The surface this nanobody covers is made of two helical stretches and the loops that follow them, and it mixes aliphatic side chains with polar ones. It belongs to a nucleotidyltransferase domain-containing protein from Rheinheimera.

Target sequence: MNKVLSYGLPEQVVQAIQLVLSQYPQVRSAVLYGSRAKGNFREGSDIDLTLKTDPSADTALLLQIENQLDELNTPYQFDLSLFHHITNPGLIEHISRVGVNFYPVAN

Starting nanobody: QVQLQESGGGLVQPGGSLRLSCAASGFTIYDALLRWYRQAPGEEREFVAFIIVSLDLLNYADSVKGRFTISRDNGKNTLYLQMNSLKPEDTAVYFCVAGGYGRPPSWGQGTQVTVSS

Backbone model:
């Protein structure tokens, strides 16, 4: 018996995303939010991730990470952001309330 | 210290084959996200293939699917790219890249592949 899906995602996909993120020391953590974090996702739901980073992280870093996630060629679409760029108070509150730690992996 | 050494490039006719090697030192390829990129003169680097050995997960750019095969020999700590049915459009310098597991990307020096009649 093999692994159960995490957040509606195959374990290999979760681990591959985490490996991509691990290449960038500026990325301190990644928080999954939205329907996959709440558990009310559909098969085609986006992967909503916000990156908590050093303050120096910018759009260039975000684009590098997006490109590598695209190279994984998964059937999923990513909604990727830098947390310190988010100004919408409703979104910040949503992330605080329902967000789950996606990266780093515990231990 | 992480080092990557590509070899196996050369001149080949259209329809021919080459096998590229990337010998790794300073880390085990089992603990890496490994990629092949290529760059033709005057162009940006283009993704070719990746492998995550520990996850047995791999994929290819659409332009090379069915023609190129990424593989490895863990005992020799070496990554391979078997390139079949080569086309002039495959002419480029080919790079291997290693990263992940807390390591930033490290690039090899590249090996030239030229497909020409």
């Amino acid at each position: 018996m093999n692994k159960v899906l995490s957040y509606g995602l195959p374990e290999q996909v979760v681990q591959a995303i985490q490996l991509v993120l691990s290449q960038y020391p500026q990325v301190r953590s990644a928080v999954l939010y939205g329907s996959r974090a709440k558990g009310n996702f559909r098969e085609g739901s986006d992967i909503d991730l916000t990156l908590k980073t050093d303050p120096s992280a910018d759009t260039a870093l975000l684009l590098q990470i997006e490109n590598q996630l695209d190279e994984l060629n998964t059937p999923y679409q990513f909604d990727l952001s830098l947390f310190h760029h988010i100004t919408n108070p409703g979104l910040i509150e949503h992330i605080s309330r329902v967000g789950v730690n996606f990266y780093p992996v515990a231990n | 210290q992480v080092q990557l050494q590509e070899s196996g490039g050369g001149l080949v006719q259209p329809g021919g084959s080459l096998r590229l090697s990337c010998a790794a030192s300073g880390f085990t390829i089992y603990d890496a996200l490994l990629r092949w990129y290529r760059q033709a003169p005057g162009e940006e680097r283009e993704f070719v293939a990746f492998i995550i050995v520990s996850l047995d997960l791999l994929n290819y750019a659409d332009s090379v699917k069915g023609r190129f095969t990424i593989s490895r020999d863990n005992g020799k700590n070496t990554l391979y790219l078997q390139m079949n049915s080569l086309k002039p459009e495959d002419t480029a310098v080919y790079f291997c890249v290693a990263g992940g597991y807390g390591r930033p990307p490290s690039w090899g020096q590249g090996t030239q592949v030229t497909v020409s009649s």

Numbering is sequential along each chain, with no antibody scheme applied. One target helix presents Gln12, Gln15, Ala16, Leu19, Val20, Ser22 and Gln23, followed by loop residues Tyr24 and Pro25. The other presents Gln68, Glu71 and Leu72, followed by Asn73 and Thr74.

Every structure and every change in binding here is a prediction, and nothing has been measured. Each round makes one swap in the baseline, the best nanobody so far. Swapped residues are always the binder's, and the residues they touch are the target's.

## Round 1: position 33

We begin with histidine in place of Leu33, a CDR1 residue that rests against Leu19 and Val20. Computed binding goes down sharply. The variant cannot be placed reliably on the target, so its contacts are unknown. A polar ring probably makes a poor partner for two aliphatic side chains.

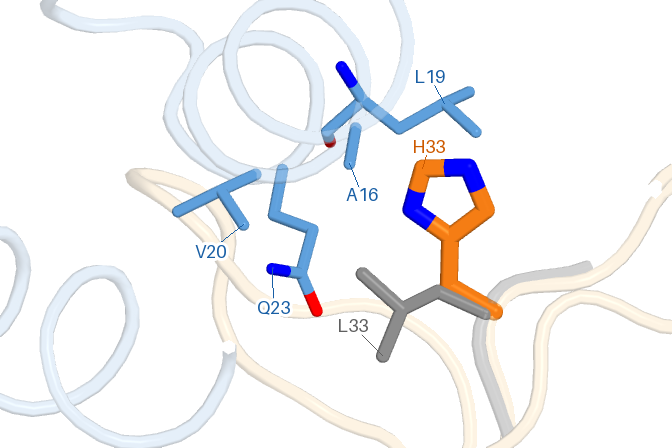
Histidine (orange) in place of Leu33 (gray), overlaid on the baseline pose, with target Ala16, Leu19, Val20 and Gln23 in blue. These views use one predicted model apiece and draw its polar contacts as dashes; only those that persist from model to model count as bonds in the text.

## Round 2: position 59

Asn59 in CDR2 lies against Asn73. Histidine in its place is predicted to diminish binding greatly, and no dependable pose emerges. The ring may be too bulky for a spot that accommodates a small amide.

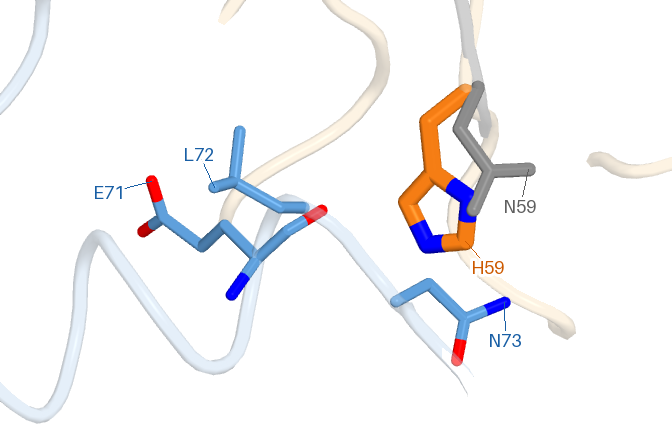
Histidine in place of Asn59, overlaid on the baseline pose near target Glu71, Leu72 and Asn73.

## Round 3: position 99

Next comes threonine in place of Gly99, a CDR3 residue that only grazes Gln23. Computed binding goes down steeply, leaving the pose uncertain. A branched side chain may crowd this spot or restrict a backbone that needs glycine's freedom.

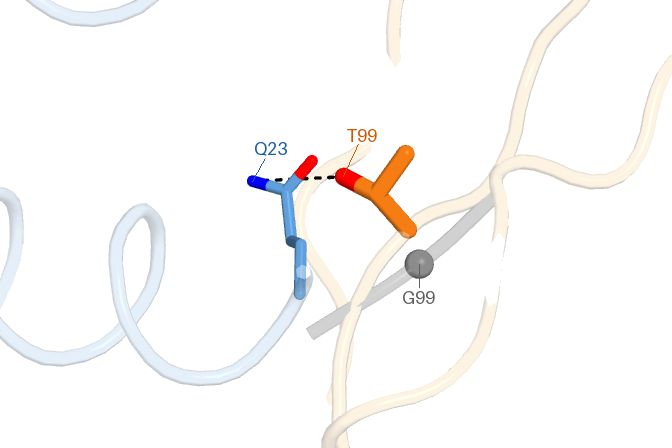
Threonine in place of Gly99, beside target Gln23.

## Round 4: position 103

Arg103 in CDR3 brushes Ser22 and Gln23. With leucine in its place, computed binding holds about level, and the baseline stays. The leucine makes no lasting contact, which suggests that the arginine side chain contributes little.

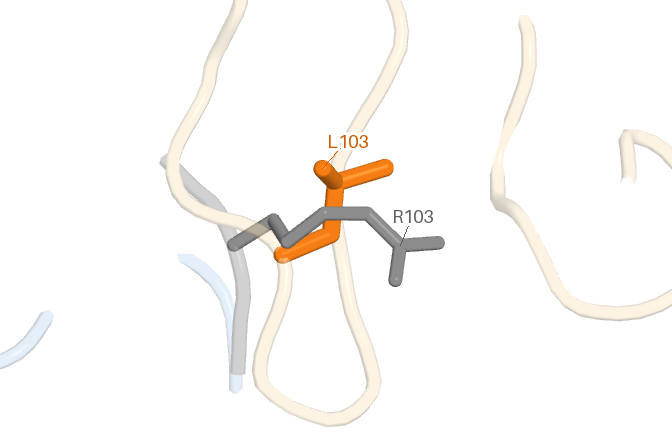
Leucine in place of Arg103, with no target residue close enough to draw.

## Round 5: position 57

This round puts tyrosine in place of Leu57, a CDR2 residue in faint contact with Gln12 and Ala16. The swap is predicted to boost binding and becomes the baseline.

Tyr57 packs against both residues and hydrogen bonds to the backbone of Leu72, while the binder's Asn59 gains a hydrogen bond to Asn73. Tyrosine probably helps by spanning the two helices, with its ring on one and its hydroxyl reaching the other.

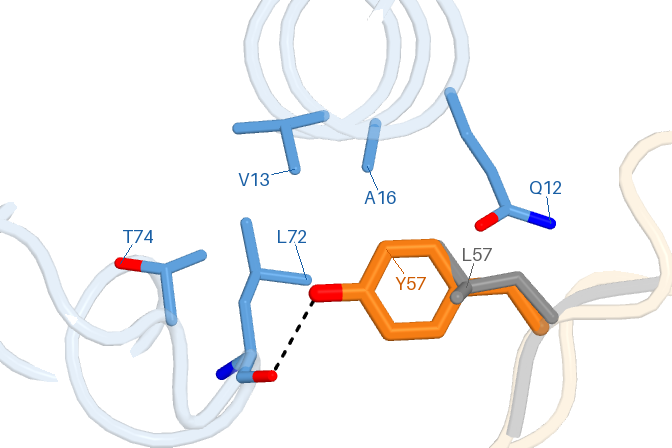
Tyrosine in place of Leu57, among target Gln12, Val13, Ala16, Leu72 and Thr74.

## Round 6: position 59

Asn59 now packs against Asn73 and hydrogen bonds to both that residue and the Glu71 backbone. With serine in its place, computed binding goes down by a wide margin.

Serine keeps the Glu71 bond and touches Leu72, but loses Asn73. The pose shifts, and the binder's Tyr101 gives up its contacts with Leu19 and Ser22. Since both a shorter and a bulkier residue fare badly, asparagine's reach and amide group appear to matter.

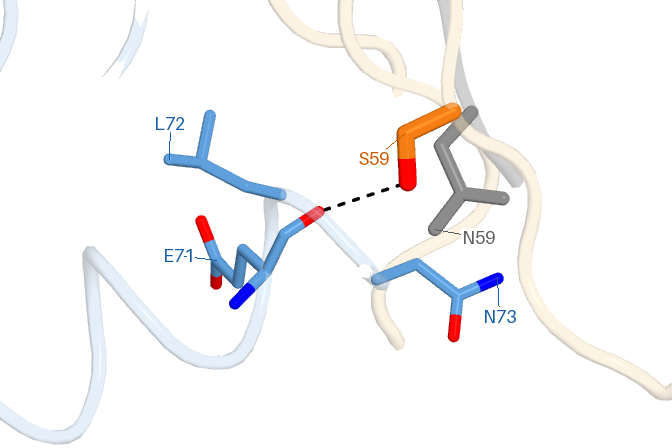
Serine in place of Asn59, with target Glu71, Leu72 and Asn73.

## Round 7: position 104

Here we have tyrosine in place of Pro104, a CDR3 residue that skims Gln23 and Pro25. A large drop in binding is predicted. The tyrosine does pack against Pro25, so the contacts do not explain the loss. Proline's rigidity may help shape the loop.

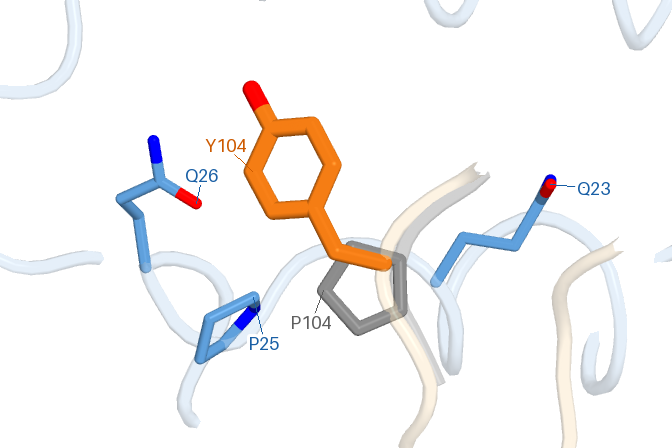
Tyrosine in place of Pro104, near target Gln23, Pro25 and Gln26.

## Round 8: position 101

Tyr101 in CDR3 leans on Leu19 and uses its backbone to hydrogen bond with Ser22. With proline in its place, computed binding goes up, and Pro101 joins Tyr57 in the baseline.

The proline itself only grazes Ser22. Elsewhere on the binder, Leu33 gains packing with Gln23, Arg35 with Gln68 and Leu55 with Leu19, while Ile52 loses Leu19. The benefit is probably indirect, with a stiffer, less bulky loop letting other residues settle against the target.

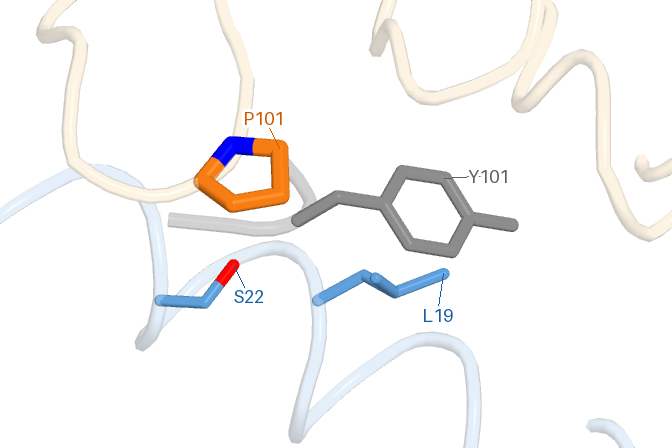
Proline in place of Tyr101, beside target Leu19 and Ser22.

## Round 9: position 103

In this baseline, Arg103 makes a backbone-to-backbone hydrogen bond with Gln23. Leucine in its place again leaves computed binding essentially unchanged, and is not kept.

The leucine has only a glancing contact with Gln23. The binder's Ile52 and Pro101 take over from Leu55 on Leu19, and Leu33 loses Val20 and Gln23. This reshuffle apparently costs little overall.

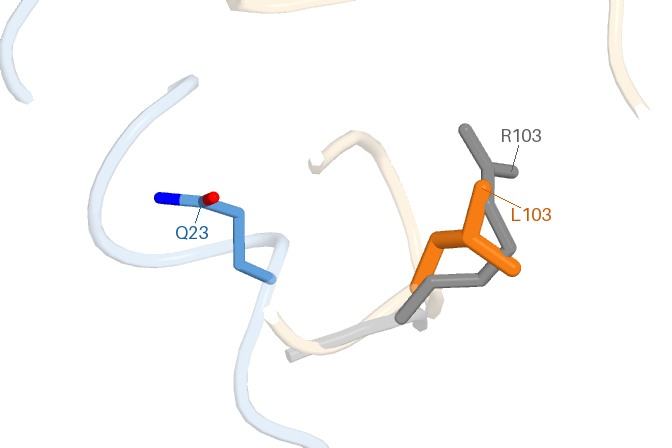
Leucine in place of Arg103, near target Gln23.

## Round 10: position 32

Ala32 in CDR1 has no consistent contact with the target. Valine in its place is predicted to diminish binding. It just reaches Leu19, and the binder's Pro101 picks up Ser22. The reshuffle of round 9 recurs, but it was harmless there, so the contacts leave this loss unexplained.

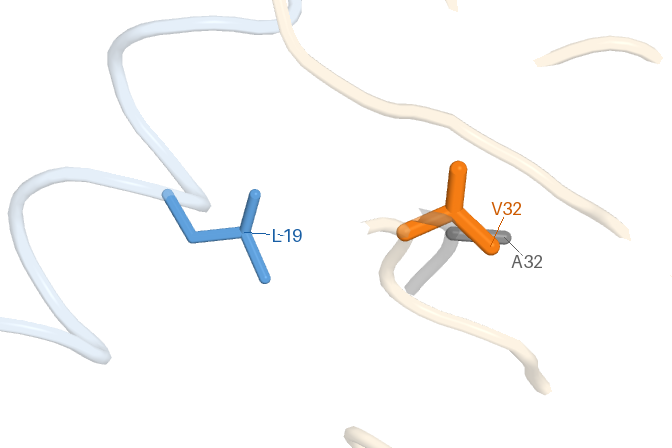
Valine in place of Ala32, near target Leu19.

## Round 11: position 102

The swap is asparagine in place of Gly102, whose CDR3 backbone hydrogen bonds to the backbone of Ser22. Computed binding stays much the same, and the baseline keeps glycine. The bond survives, as is reasonable for an interaction that uses no side chain.

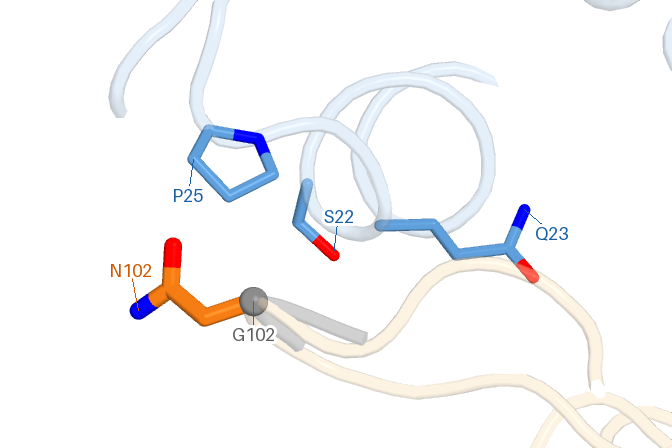
Asparagine in place of Gly102, with target Ser22, Gln23 and Pro25.

## Round 12: position 105

Pro105 in CDR3 sits against Gln23 and Tyr24. With isoleucine in its place, computed binding goes down.

Isoleucine keeps both contacts, but the binder's Arg35 trades its Glu71 salt bridge and Gln68 packing for a hydrogen bond to Gln23. That exchange, or a looser loop, may account for the decline.

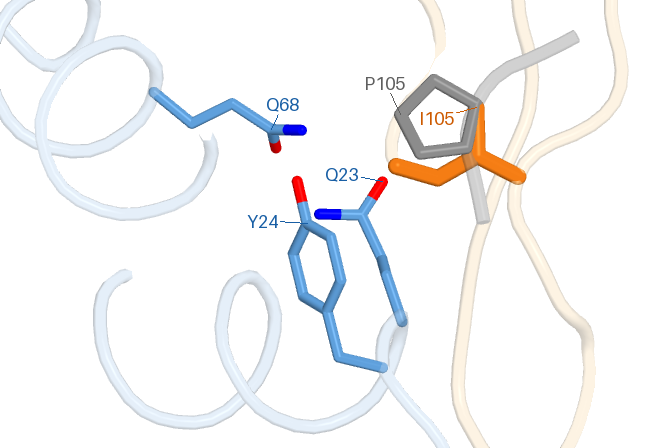
Isoleucine in place of Pro105, with target Gln23, Tyr24 and Gln68.

## Round 13: position 55

Now consider tyrosine in place of Leu55. This CDR2 leucine covers Gln15, Ala16 and Leu19, and its backbone hydrogen bonds to Gln12. The change is predicted to diminish binding.

Tyrosine packs on Gln12 and Gln15 and bonds to the Ala16 backbone, but gives up the Gln12 bond and the packing on Ala16 and Leu19. Leucine seems to fit this nonpolar part of the helix better.

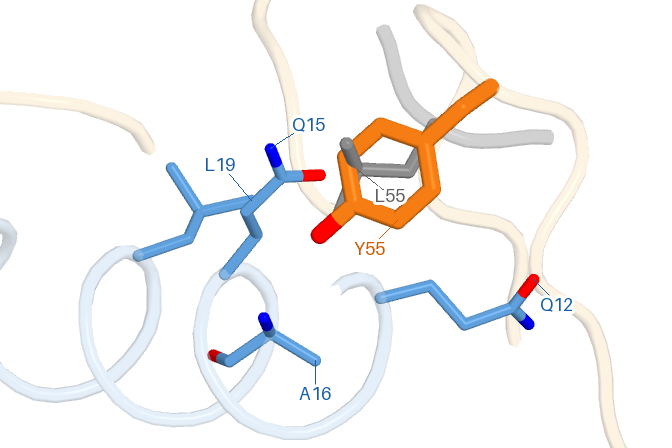
Tyrosine in place of Leu55, along target Gln12, Gln15, Ala16 and Leu19.

## Round 14: position 33

Leu33 at this stage contacts Leu19, Val20 and Gln23. With tryptophan in its place, computed binding goes down drastically, and no trustworthy pose is found. The double ring is likely too large for the space.

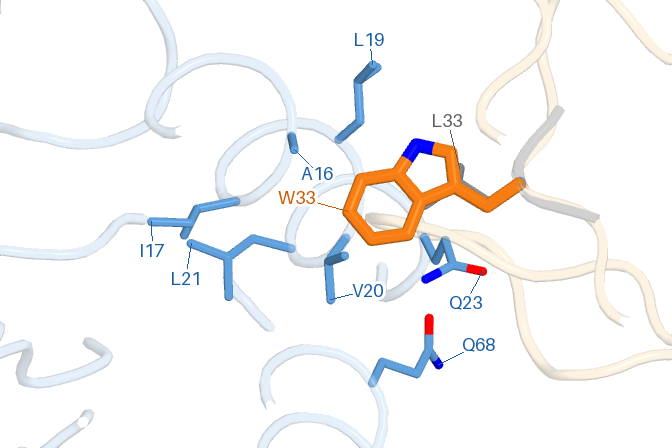
Tryptophan in place of Leu33, overlaid on the baseline pose among target residues including Leu19, Val20 and Gln23.

## Round 15: position 33

Phenylalanine in place of Leu33 faces the same three target residues. It is predicted to diminish binding severely, and its placement is also unresolved. Because even a nonpolar ring fares badly, shape offers a better explanation than polarity for all three swaps here.

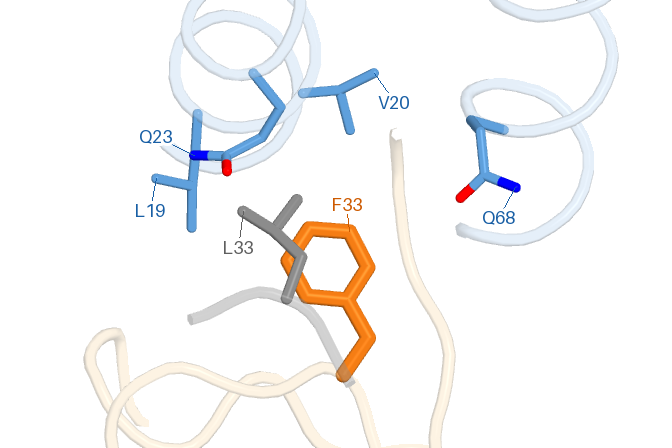
Phenylalanine in place of Leu33, with target Leu19, Val20, Gln23 and Gln68.

## Round 16: position 99

Gly99 still sits at the edge of contact with Gln23. With serine in its place, computed binding goes down.

Serine packs against Gln23 and hydrogen bonds to it, but the binder's Pro105 loses its own contact there. Taken with the threonine result, this suggests that even a small side chain disturbs the loop's fit.

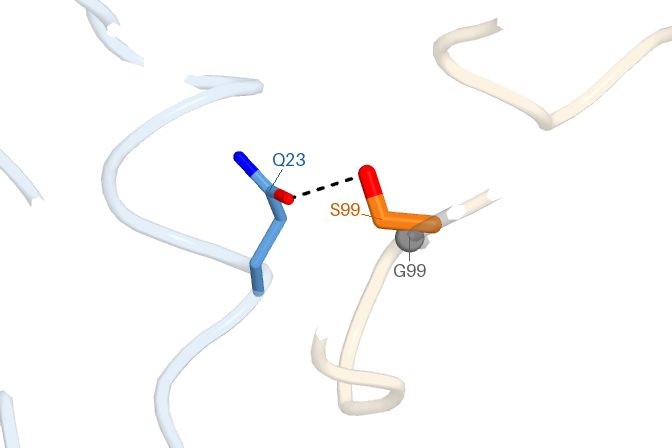
Serine in place of Gly99, beside target Gln23.

## What the target wants

The best design is the round 8 baseline, with tyrosine in place of Leu57 and proline in place of Tyr101. Its computed binding is far above that of the starting nanobody, and its modelled interface carries moderate confidence.

Final nanobody: QVQLQESGGGLVQPGGSLRLSCAASGFTIYDALLRWYRQAPGEEREFVAFIIVSLDYLNYADSVKGRFTISRDNGKNTLYLQMNSLKPEDTAVYFCVAGGPGRPPSWGQGTQVTVSS

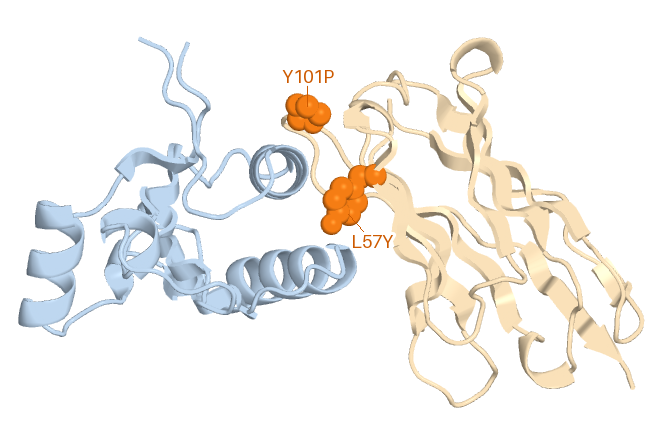
The final complex, with the target pale blue, the binder pale orange and the changed side chains as orange spheres.

The predictions favor leucines at binder positions 33 and 55 to cover the target's Ala16, Leu19 and Val20. They favor Tyr57 to bridge the helices and Asn59 to hydrogen bond with the target's Glu71 and Asn73. The binder's Arg35, Tyr37, Phe47 and Phe50 complete the contact with target Glu71 and Leu72, though no swap tests them.

Along the target's Ser22 to Pro25, CDR3 shape seems to count most. The predictions favor glycine at binder position 99 and prolines at 101, 104 and 105, while 102 and 103 tolerate the swaps tried. They argue against rings at 33, 55 and 59, a shorter side chain at 59, and added bulk at 32 and 99, even where the swap brings a new contact.